Mutating a nanobody against a bacterial antitoxin

Target, a bacterial antitoxin or one domain of it: MRINWQNYISIDPEIHHGEPCISGTRIPVSMIVGSVADGMSFDEIIDSYPQLKKESVQAALAYAADVVRHDVFLPLAG

Starting nanobody (VHH): QVQLVESGGGLVQPGRSLRLSCAASGYTLSNRPMAWYRQAPGKQRELVASILNEENIAYADSVKGRFTISRDNGKNTVYLQMNSLKPEDTAVYYCNVLLSDYWGQGTQVTVSS

Here is the predicted structure of the unmutated complex.
Amino acid sequence: MRINWQNYISIDPEIHHGEPCISGTRIPVSMIVGSVADGMSFDEIIDSYPQLKKESVQAALAYAADVVRHDVFLPLAG
Amino acid sequence: QVQLVESGGGLVQPGRSLRLSCAASGYTLSNRPMAWYRQAPGKQRELVASILNEENIAYADSVKGRFTISRDNGKNTVYLQMNSLKPEDTAVYYCNVLLSDYWGQGTQVTVSS
Repeated sequence: MRINWQNYISIDPEIHHGEPCISGTRIPVSMIVGSVADGMSFDEIIDSYPQLKKESVQAALAYAADVVRHDVFLPLAG
Repeated sequence: QVQLVESGGGLVQPGRSLRLSCAASGYTLSNRPMAWYRQAPGKQRELVASILNEENIAYADSVKGRFTISRDNGKNTVYLQMNSLKPEDTAVYYCNVLLSDYWGQGTQVTVSS
């Protein structure tokens, strides 16, 4: 079962103008997703951003998956 | 079709309160990330409040302690309670389903003497 990203991510107007970030940090979800795309392992990412846990990286990816599924003119509600 | 309709705006004196409503049709709002934005004349649209779930809510510092975002899943409606209104709160207020391009038409709030 996929992690519930809403429990690990904040969208706070005072943190990067509401850019999705890992809760309790200023680390953007986009930076984590980009690191995975660059070929970094979860362990390498956590090494680079010590505030992160494995769940943080999983949450960033879960968020991105939902974005991709929802943002393409899809009638998900209908 | 998904439709979001804001209501509850108006002209009020400083220090007064308004409650904005955002009713959705064609889309179930329960457990969905929702936000209120505002856009003042000549300014960019800014995030005012977000509700990712009932335990993950955030506010802009300029409204913290005065505004409260909430929802009523039974009515498929999100609210913005705005207390102690200031002239600086004057804007068109929009609700938005986060992670989507679904926006309401906006409701005007004007705070002036």

The site combines helical target residues (Trp5, Gln6, Tyr63, Val67, His70, Asp71) with loop residues (Ile9, Ser10, Ile11, Pro13, Glu14, His17, Gly18, Pro20). The nanobody initially meets target Trp5 with CDR1 and CDR3, and the stretch from Gln6 to Glu14 with CDR2 and nearby framework. Numbering is sequential along each chain, with no antibody scheme applied.

All structures and binding effects here are computed, not measured. Mutations are always in the nanobody, and each round is made from and compared with the incumbent, the best design so far.

1. With p.Arg32Ser + p.Tyr59His, computed binding is essentially unchanged, so the starting design stays. In CDR1, Arg32 only grazes target His70, and serine makes no lasting contact. In CDR2, histidine brushes target Asp12 and Pro13 much as Tyr59 does, giving up a faint touch on Glu14. Such marginal contacts probably leave little to lose.

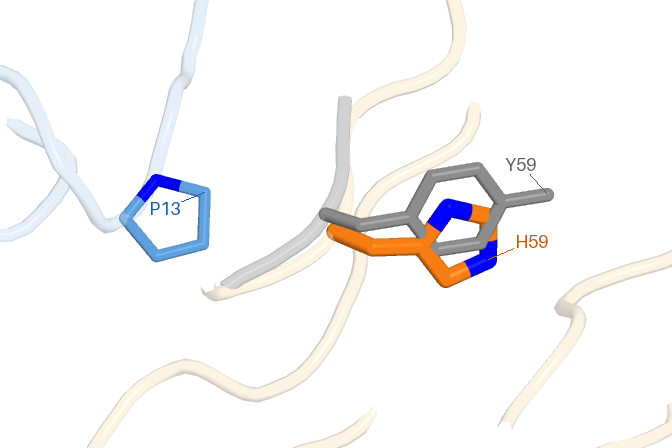
Nanobody p.Tyr59His beside target Pro13, with the old side chain gray, the new one orange and the target blue, as in all close-ups. Dashes in these pictures mark polar contacts in a single prediction; some don't hold up in repeat predictions, and the text doesn't count them.

2. The variant p.Asn53Ile + p.Tyr59Gln + p.Leu99Trp is predicted to bind far worse and is dropped. It cannot be placed reliably on the target. Isoleucine cannot keep Asn53's hydrogen bond to target Asn7, and tryptophan may be too bulky where CDR3's Leu99 rests on target Trp5, Tyr63 and Val67. No single mutation can be blamed.

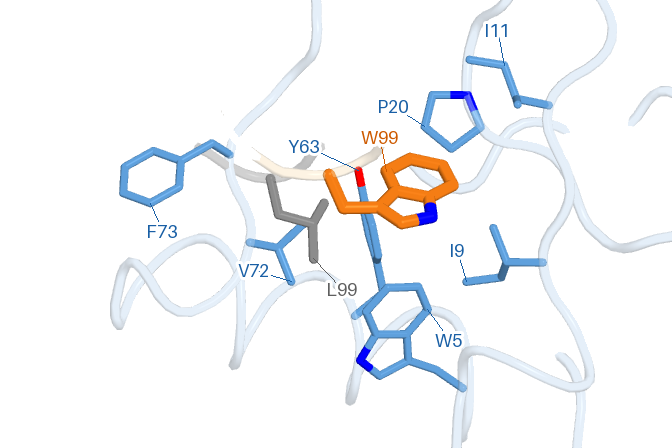
p.Leu99Trp among target residues including Trp5, Pro20 and Tyr63.

3. Computed binding goes down sharply with p.Gly26Glu + p.Pro33Thr + p.Tyr102Pro, which is discarded. No dependable binding geometry emerges. Of the original residues, only CDR1's Pro33 has a firm contact, with target Trp5, and polar threonine may suit that ring less well. Removing a glycine and adding a proline could also distort CDR1 and CDR3.

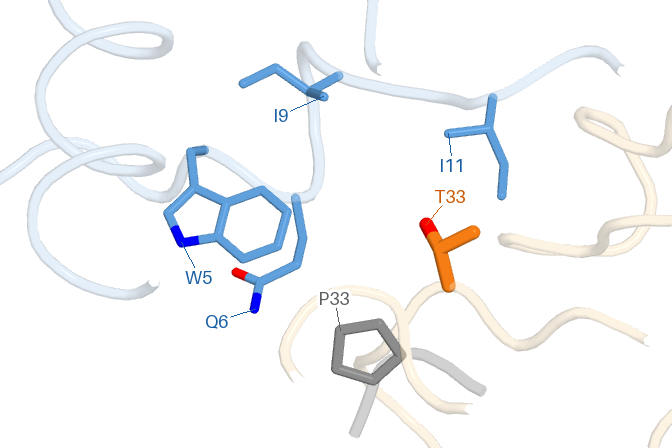
p.Pro33Thr near target Trp5, Gln6, Ile9 and Ile11.

4. Under p.Pro33Ile + p.Ala58Ile + p.Tyr59Gln, the modelled interface deteriorates severely, and the incumbent stands. The binding mode becomes uncertain. Pro33 against target Trp5 and Ala58 against target Asp12 both give way to branched isoleucines, which may fit poorly, though the glutamine could contribute too.

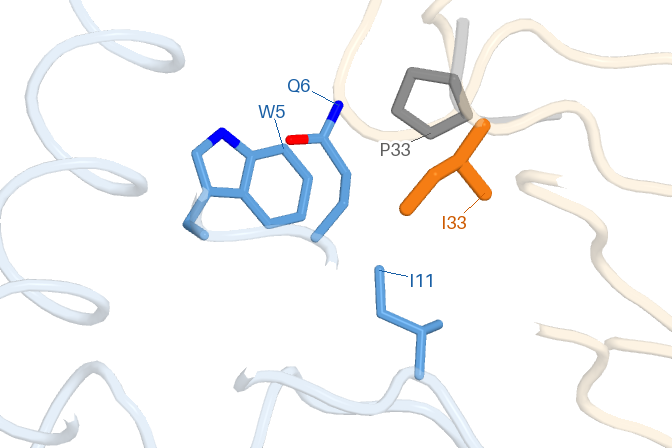
p.Pro33Ile near target Trp5, Gln6 and Ile11, with the variant laid onto the earlier design's pose.

5. The combination p.Gly26Arg + p.Tyr59Ser + p.Leu98Val is expected to hurt and is not kept. Gly26 has no stable target contact, while Tyr59 and CDR3's Leu98 only skim the target, the latter at Ile11. The variant has no trustworthy placement, and these slight contacts do not explain why.

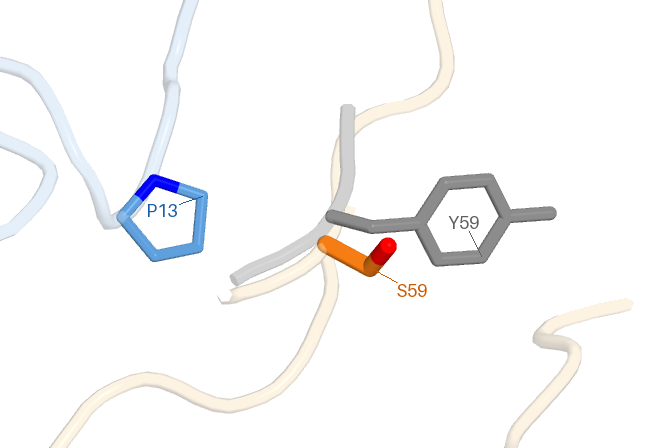
p.Tyr59Ser next to target Pro13.

6. On its own, p.Ala58Gly is predicted to be damaging, so alanine stays. Its methyl group lies against target Asp12, and the glycine variant fails to dock convincingly. Lost packing or a looser CDR2 backbone could account for that in this background.

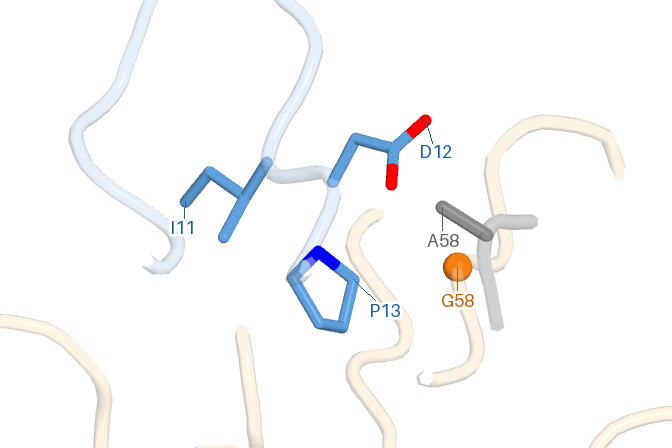
p.Ala58Gly alongside target Ile11, Asp12 and Pro13.

7. The mutation p.Tyr102Phe is predicted to be tolerated, without enough change to replace the incumbent. Removing the hydroxyl turns a glancing CDR3 contact with target Leu74 into packing against Leu74 and Pro75. That hydrophobic pairing near the target's C-terminus apparently adds little.

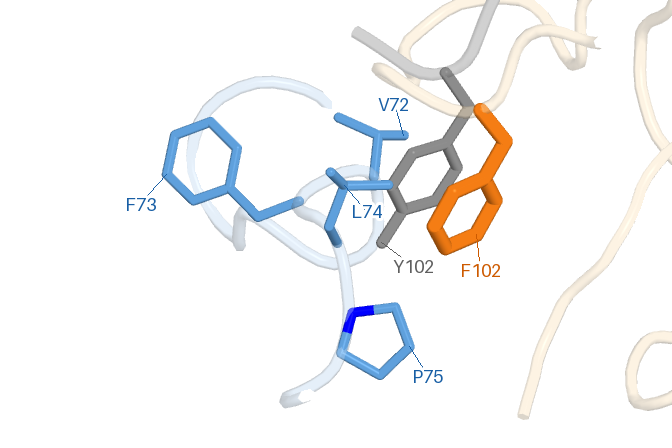
p.Tyr102Phe with target Val72, Phe73, Leu74 and Pro75.

8. With p.Pro33Phe + p.Tyr59Phe + p.Leu98Val, the modelled interface improves, and this becomes the incumbent. Where Pro33 meets only target Trp5, phenylalanine reaches Trp5, Ile9, Ser10, Ile11 and Tyr63, a largely hydrophobic surface well suited to an aromatic ring. Val98 now presses on target Ile11, while Phe59 remains peripheral.

The nanobody also shifts. Its Asn31 gains a hydrogen bond to target Gln6, its Ser50 settles against Ile11, its Leu52 moves from Ser10 and Ile11 to Trp5, and its Asn53 loses the bond to Asn7. Phe33 is a plausible driver, but the mutations are carried forward together and share the credit.

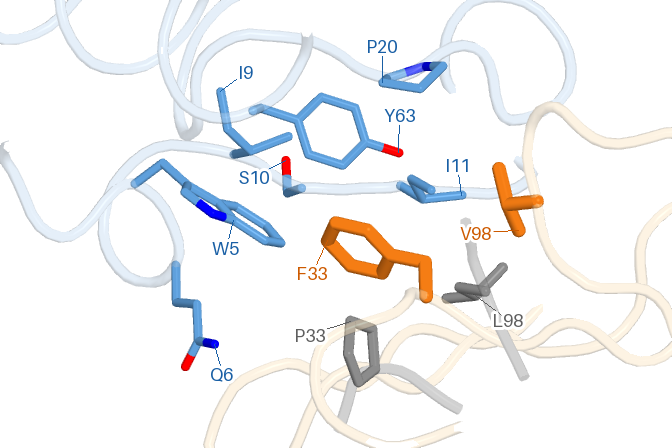
p.Pro33Phe + p.Leu98Val among target residues including Trp5, Ile11, Pro20 and Tyr63.

9. A large drop in computed binding follows p.Phe33Leu + p.Ala58Gly + p.Ser100Thr, and the incumbent holds. The complex is too uncertain to read new contacts from. Leucine keeps the hydrophobicity of Phe33 but may not cover the same surface. Ala58's methyl against target Asp12 also goes, and Ser100, lightly touching target Asp71, changes too, so the cause is unresolved.

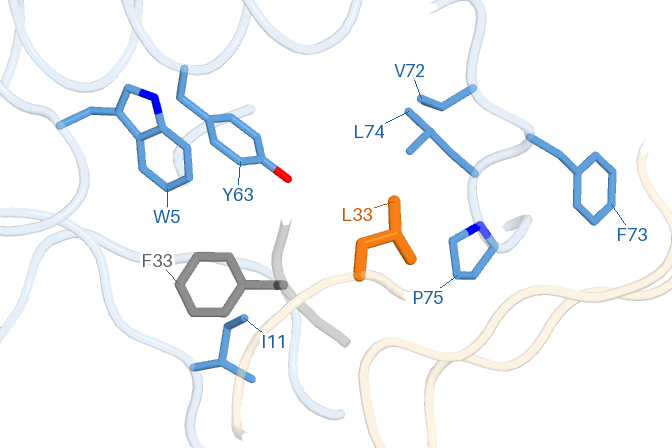
p.Phe33Leu with target residues including Trp5, Ile11 and Tyr63.

10. The single mutation p.Asn56Asp is predicted to bind far worse and is rejected. In CDR2, Asn56 hydrogen-bonds to the backbone of target Gln6 and Ile9, and the aspartate variant finds no reliable placement. Aspartate has nearly the same shape, but is negatively charged and lacks the amide NH2. The likely lesson is that this stretch of backbone wants a neutral hydrogen-bond donor.

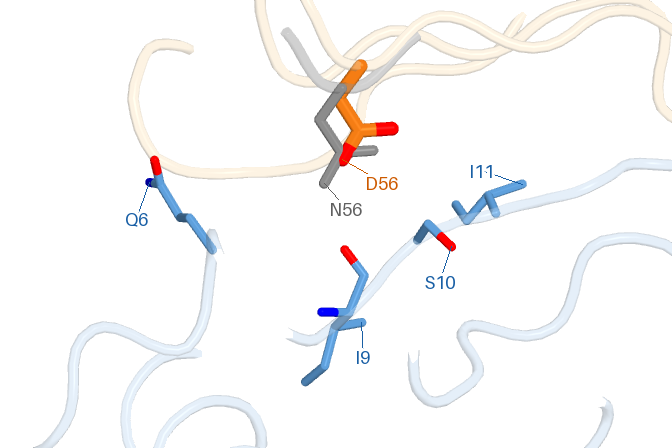
p.Asn56Asp beside target Gln6, Ile9, Ser10 and Ile11.

11. Computed binding holds about level with p.Arg32Met, and arginine is retained. In the incumbent, Arg32 forms a salt bridge with target Asp71. Methionine trades that for contact with target Val67, and nanobody Tyr27 comes to rest on His70. The new packing seems to offset the lost charge pair.

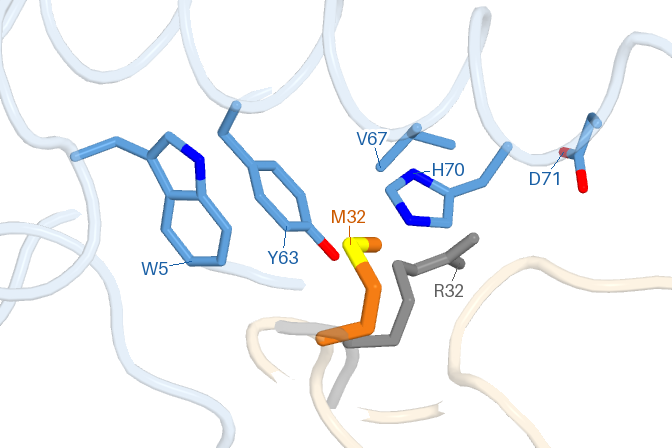
p.Arg32Met near target residues including Val67, His70 and Asp71.

12. The pair p.Asn31Ile + p.Phe33Lys is expected to hurt badly and is set aside. No credible complex results. Isoleucine cannot make Asn31's hydrogen bond to target Gln6, and lysine brings a charge to the hydrophobic surface that Phe33 covers. Either could be costly.

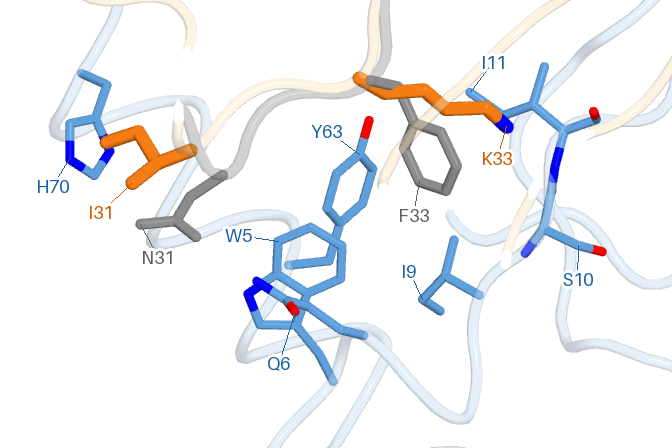
p.Asn31Ile + p.Phe33Lys near target Trp5, Gln6, Ile11 and Tyr63, with the variant laid onto the earlier design's pose.

13. The modelled interface deteriorates with p.Asn31Phe + p.Phe59Leu, leaving the incumbent in place. Phe31 gives up the hydrogen bond to target Gln6 for mere brushes with Trp5 and His70, and Leu59 just grazes Pro13. Nanobody Phe33 and Val98 gain contact with target Pro20, but Ser50 and Asp61 lose their hydrogen bonds to Ile11 and Glu14, and Ala58 leaves Asp12. The added packing apparently does not cover those losses.

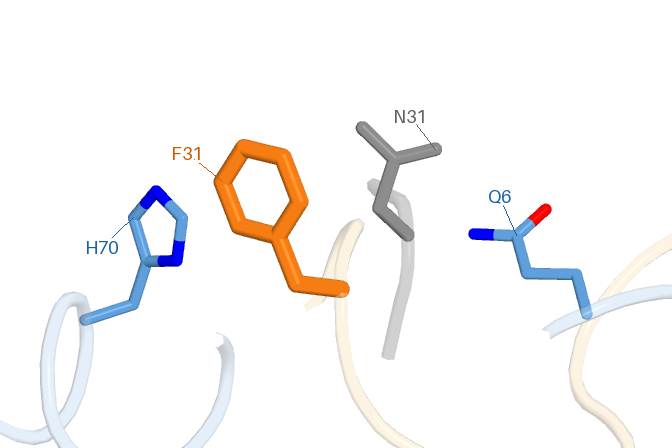
p.Asn31Phe with target Gln6 and His70.

14. Alone, p.Phe33Thr sends computed binding steeply down, so phenylalanine stays. The variant no longer docks with any certainty. A short, polar side chain presumably cannot span target Trp5, Ile9, Ser10, Ile11 and Tyr63. With nothing else mutated, this is direct evidence that the incumbent's modelled interface depends on Phe33.

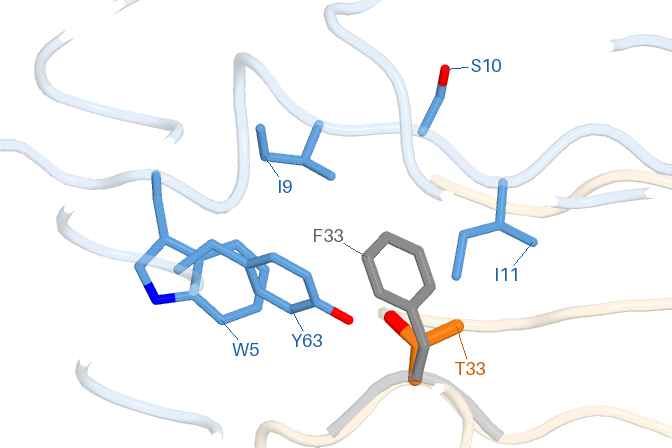
p.Phe33Thr near target Trp5, Ile9, Ser10, Ile11 and Tyr63, with the variant laid onto the earlier design's pose.

15. The variant p.Leu52His + p.Tyr102Lys is predicted to bind much worse and goes no further. Its position on the target is unresolved. Leu52 lies against target Trp5 and Gln6, whereas Tyr102 merely skims Asp71. That makes the more polar histidine the likelier culprit, though it is not tested separately.

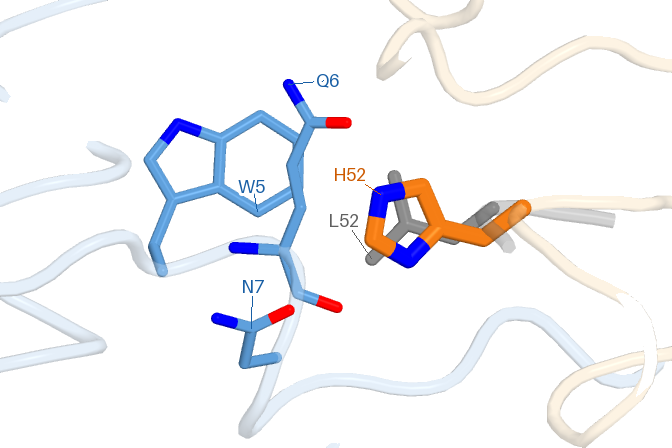
p.Leu52His beside target Trp5, Gln6 and Asn7.

16. The pair p.Ala58Gly + p.Leu99Asn is predicted to be advantageous and becomes the new incumbent. Leu99 offers only packing, against target Pro20, Tyr63 and Val67. Asparagine stays against Tyr63 and adds a hydrogen bond, a natural match for tyrosine's hydroxyl. Gly58 leaves target Asp12 and only brushes Ile11 and Pro13. Nanobody Asn56 gains packing on target Ser10, while Ser50 loses its backbone bond to Ile11 and Ala60 loses Pro13.

The same glycine is unfavorable alone in round 6, so Asn99 is the tempting explanation. The background has changed since then, however, and neither mutation is isolated here.

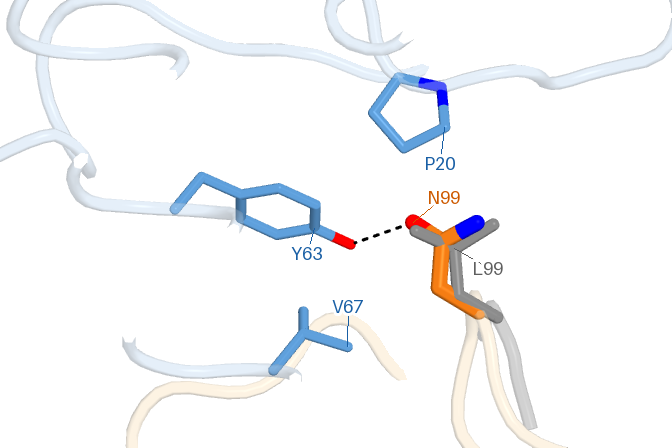
p.Leu99Asn with target Pro20, Tyr63 and Val67.

17. Computed binding goes down with p.Ser100Arg, so serine remains. Ser100 hardly reaches target Asp71, whereas arginine hydrogen-bonds to the backbone of target Val67. Nanobody Arg32 gains a salt bridge with target Asp66, and Ser50 recovers its bond to Ile11, but Asn31 loses its bond to Gln6. That loss may matter, although the contacts alone do not explain the decline.

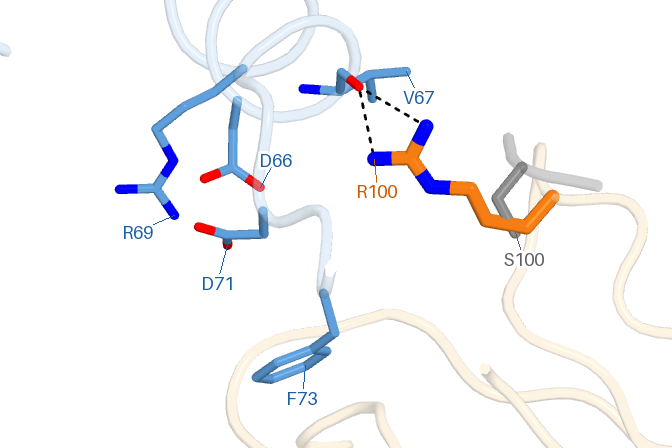
p.Ser100Arg near target Asp66, Val67, Arg69, Asp71 and Phe73.

18. With p.Glu54Pro, the design is predicted to bind better and takes over as incumbent. Neither residue makes a lasting target contact, so any explanation is indirect. Proline may stiffen the CDR2 turn between Leu52 and Asn56, or removing a negative charge may help.

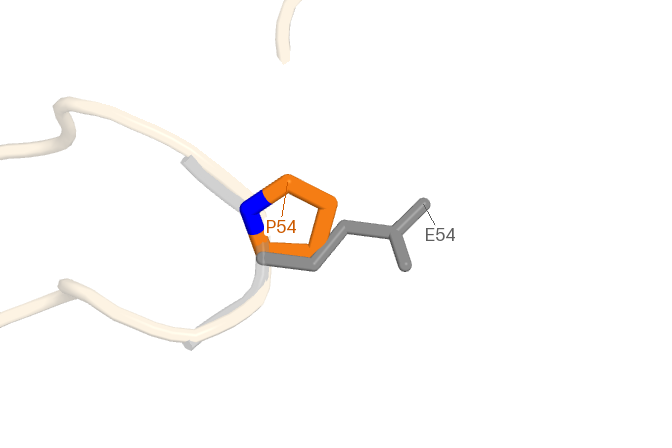
p.Glu54Pro, with no target residue close enough to draw.

19. Next door, p.Glu55Ser leaves computed binding about the same and is not adopted. Neither glutamate nor serine engages the target steadily. The result suggests that simply removing negative charge from this loop is not enough to help.

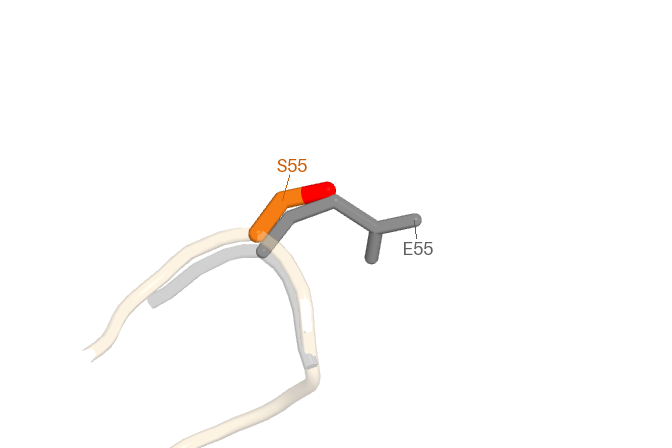
p.Glu55Ser, with no target residue near enough to show.

The best design overall is the incumbent from round 18, carrying p.Pro33Phe + p.Glu54Pro + p.Ala58Gly + p.Tyr59Phe + p.Leu98Val + p.Leu99Asn. It is predicted to bind far better than the start, with moderate confidence in the modelled interface.

Final nanobody: QVQLVESGGGLVQPGRSLRLSCAASGYTLSNRFMAWYRQAPGKQRELVASILNPENIGFADSVKGRFTISRDNGKNTVYLQMNSLKPEDTAVYYCNVVNSDYWGQGTQVTVSS

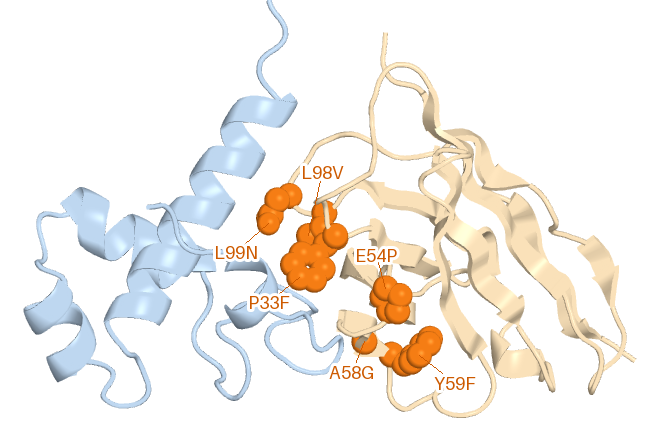
The whole final complex, with the target pale blue, the nanobody pale orange and side chains that differ from the start as orange spheres.

So what does this target want? The predictions favor an aromatic ring at nanobody position 33, covering target Trp5, Ile9, Ser10, Ile11 and Tyr63. Around it sit compact nonpolar side chains, Leu52 on target Trp5 and Gln6 and Val98 on target Ile11 and Pro20. Neutral amides supply key hydrogen bonds: nanobody Asn56 to the backbone of Gln6 and Ile9, Asn31 to Gln6, and Asn99 to Tyr63. Among these positions, only 33 and 56 are tested by single mutations.

Away from that core, the predictions favor proline at nanobody position 54 and allow arginine or methionine at 32 and glutamate or serine at 55. They argue against threonine at 33, aspartate at 56 and arginine at 100. Less certainly, they also disfavor other replacements for Phe33, hydrophobic residues at 31 and histidine at 52. Glycine at 58 appears to depend on context, so it is best carried over together with Asn99 and the round 8 mutations.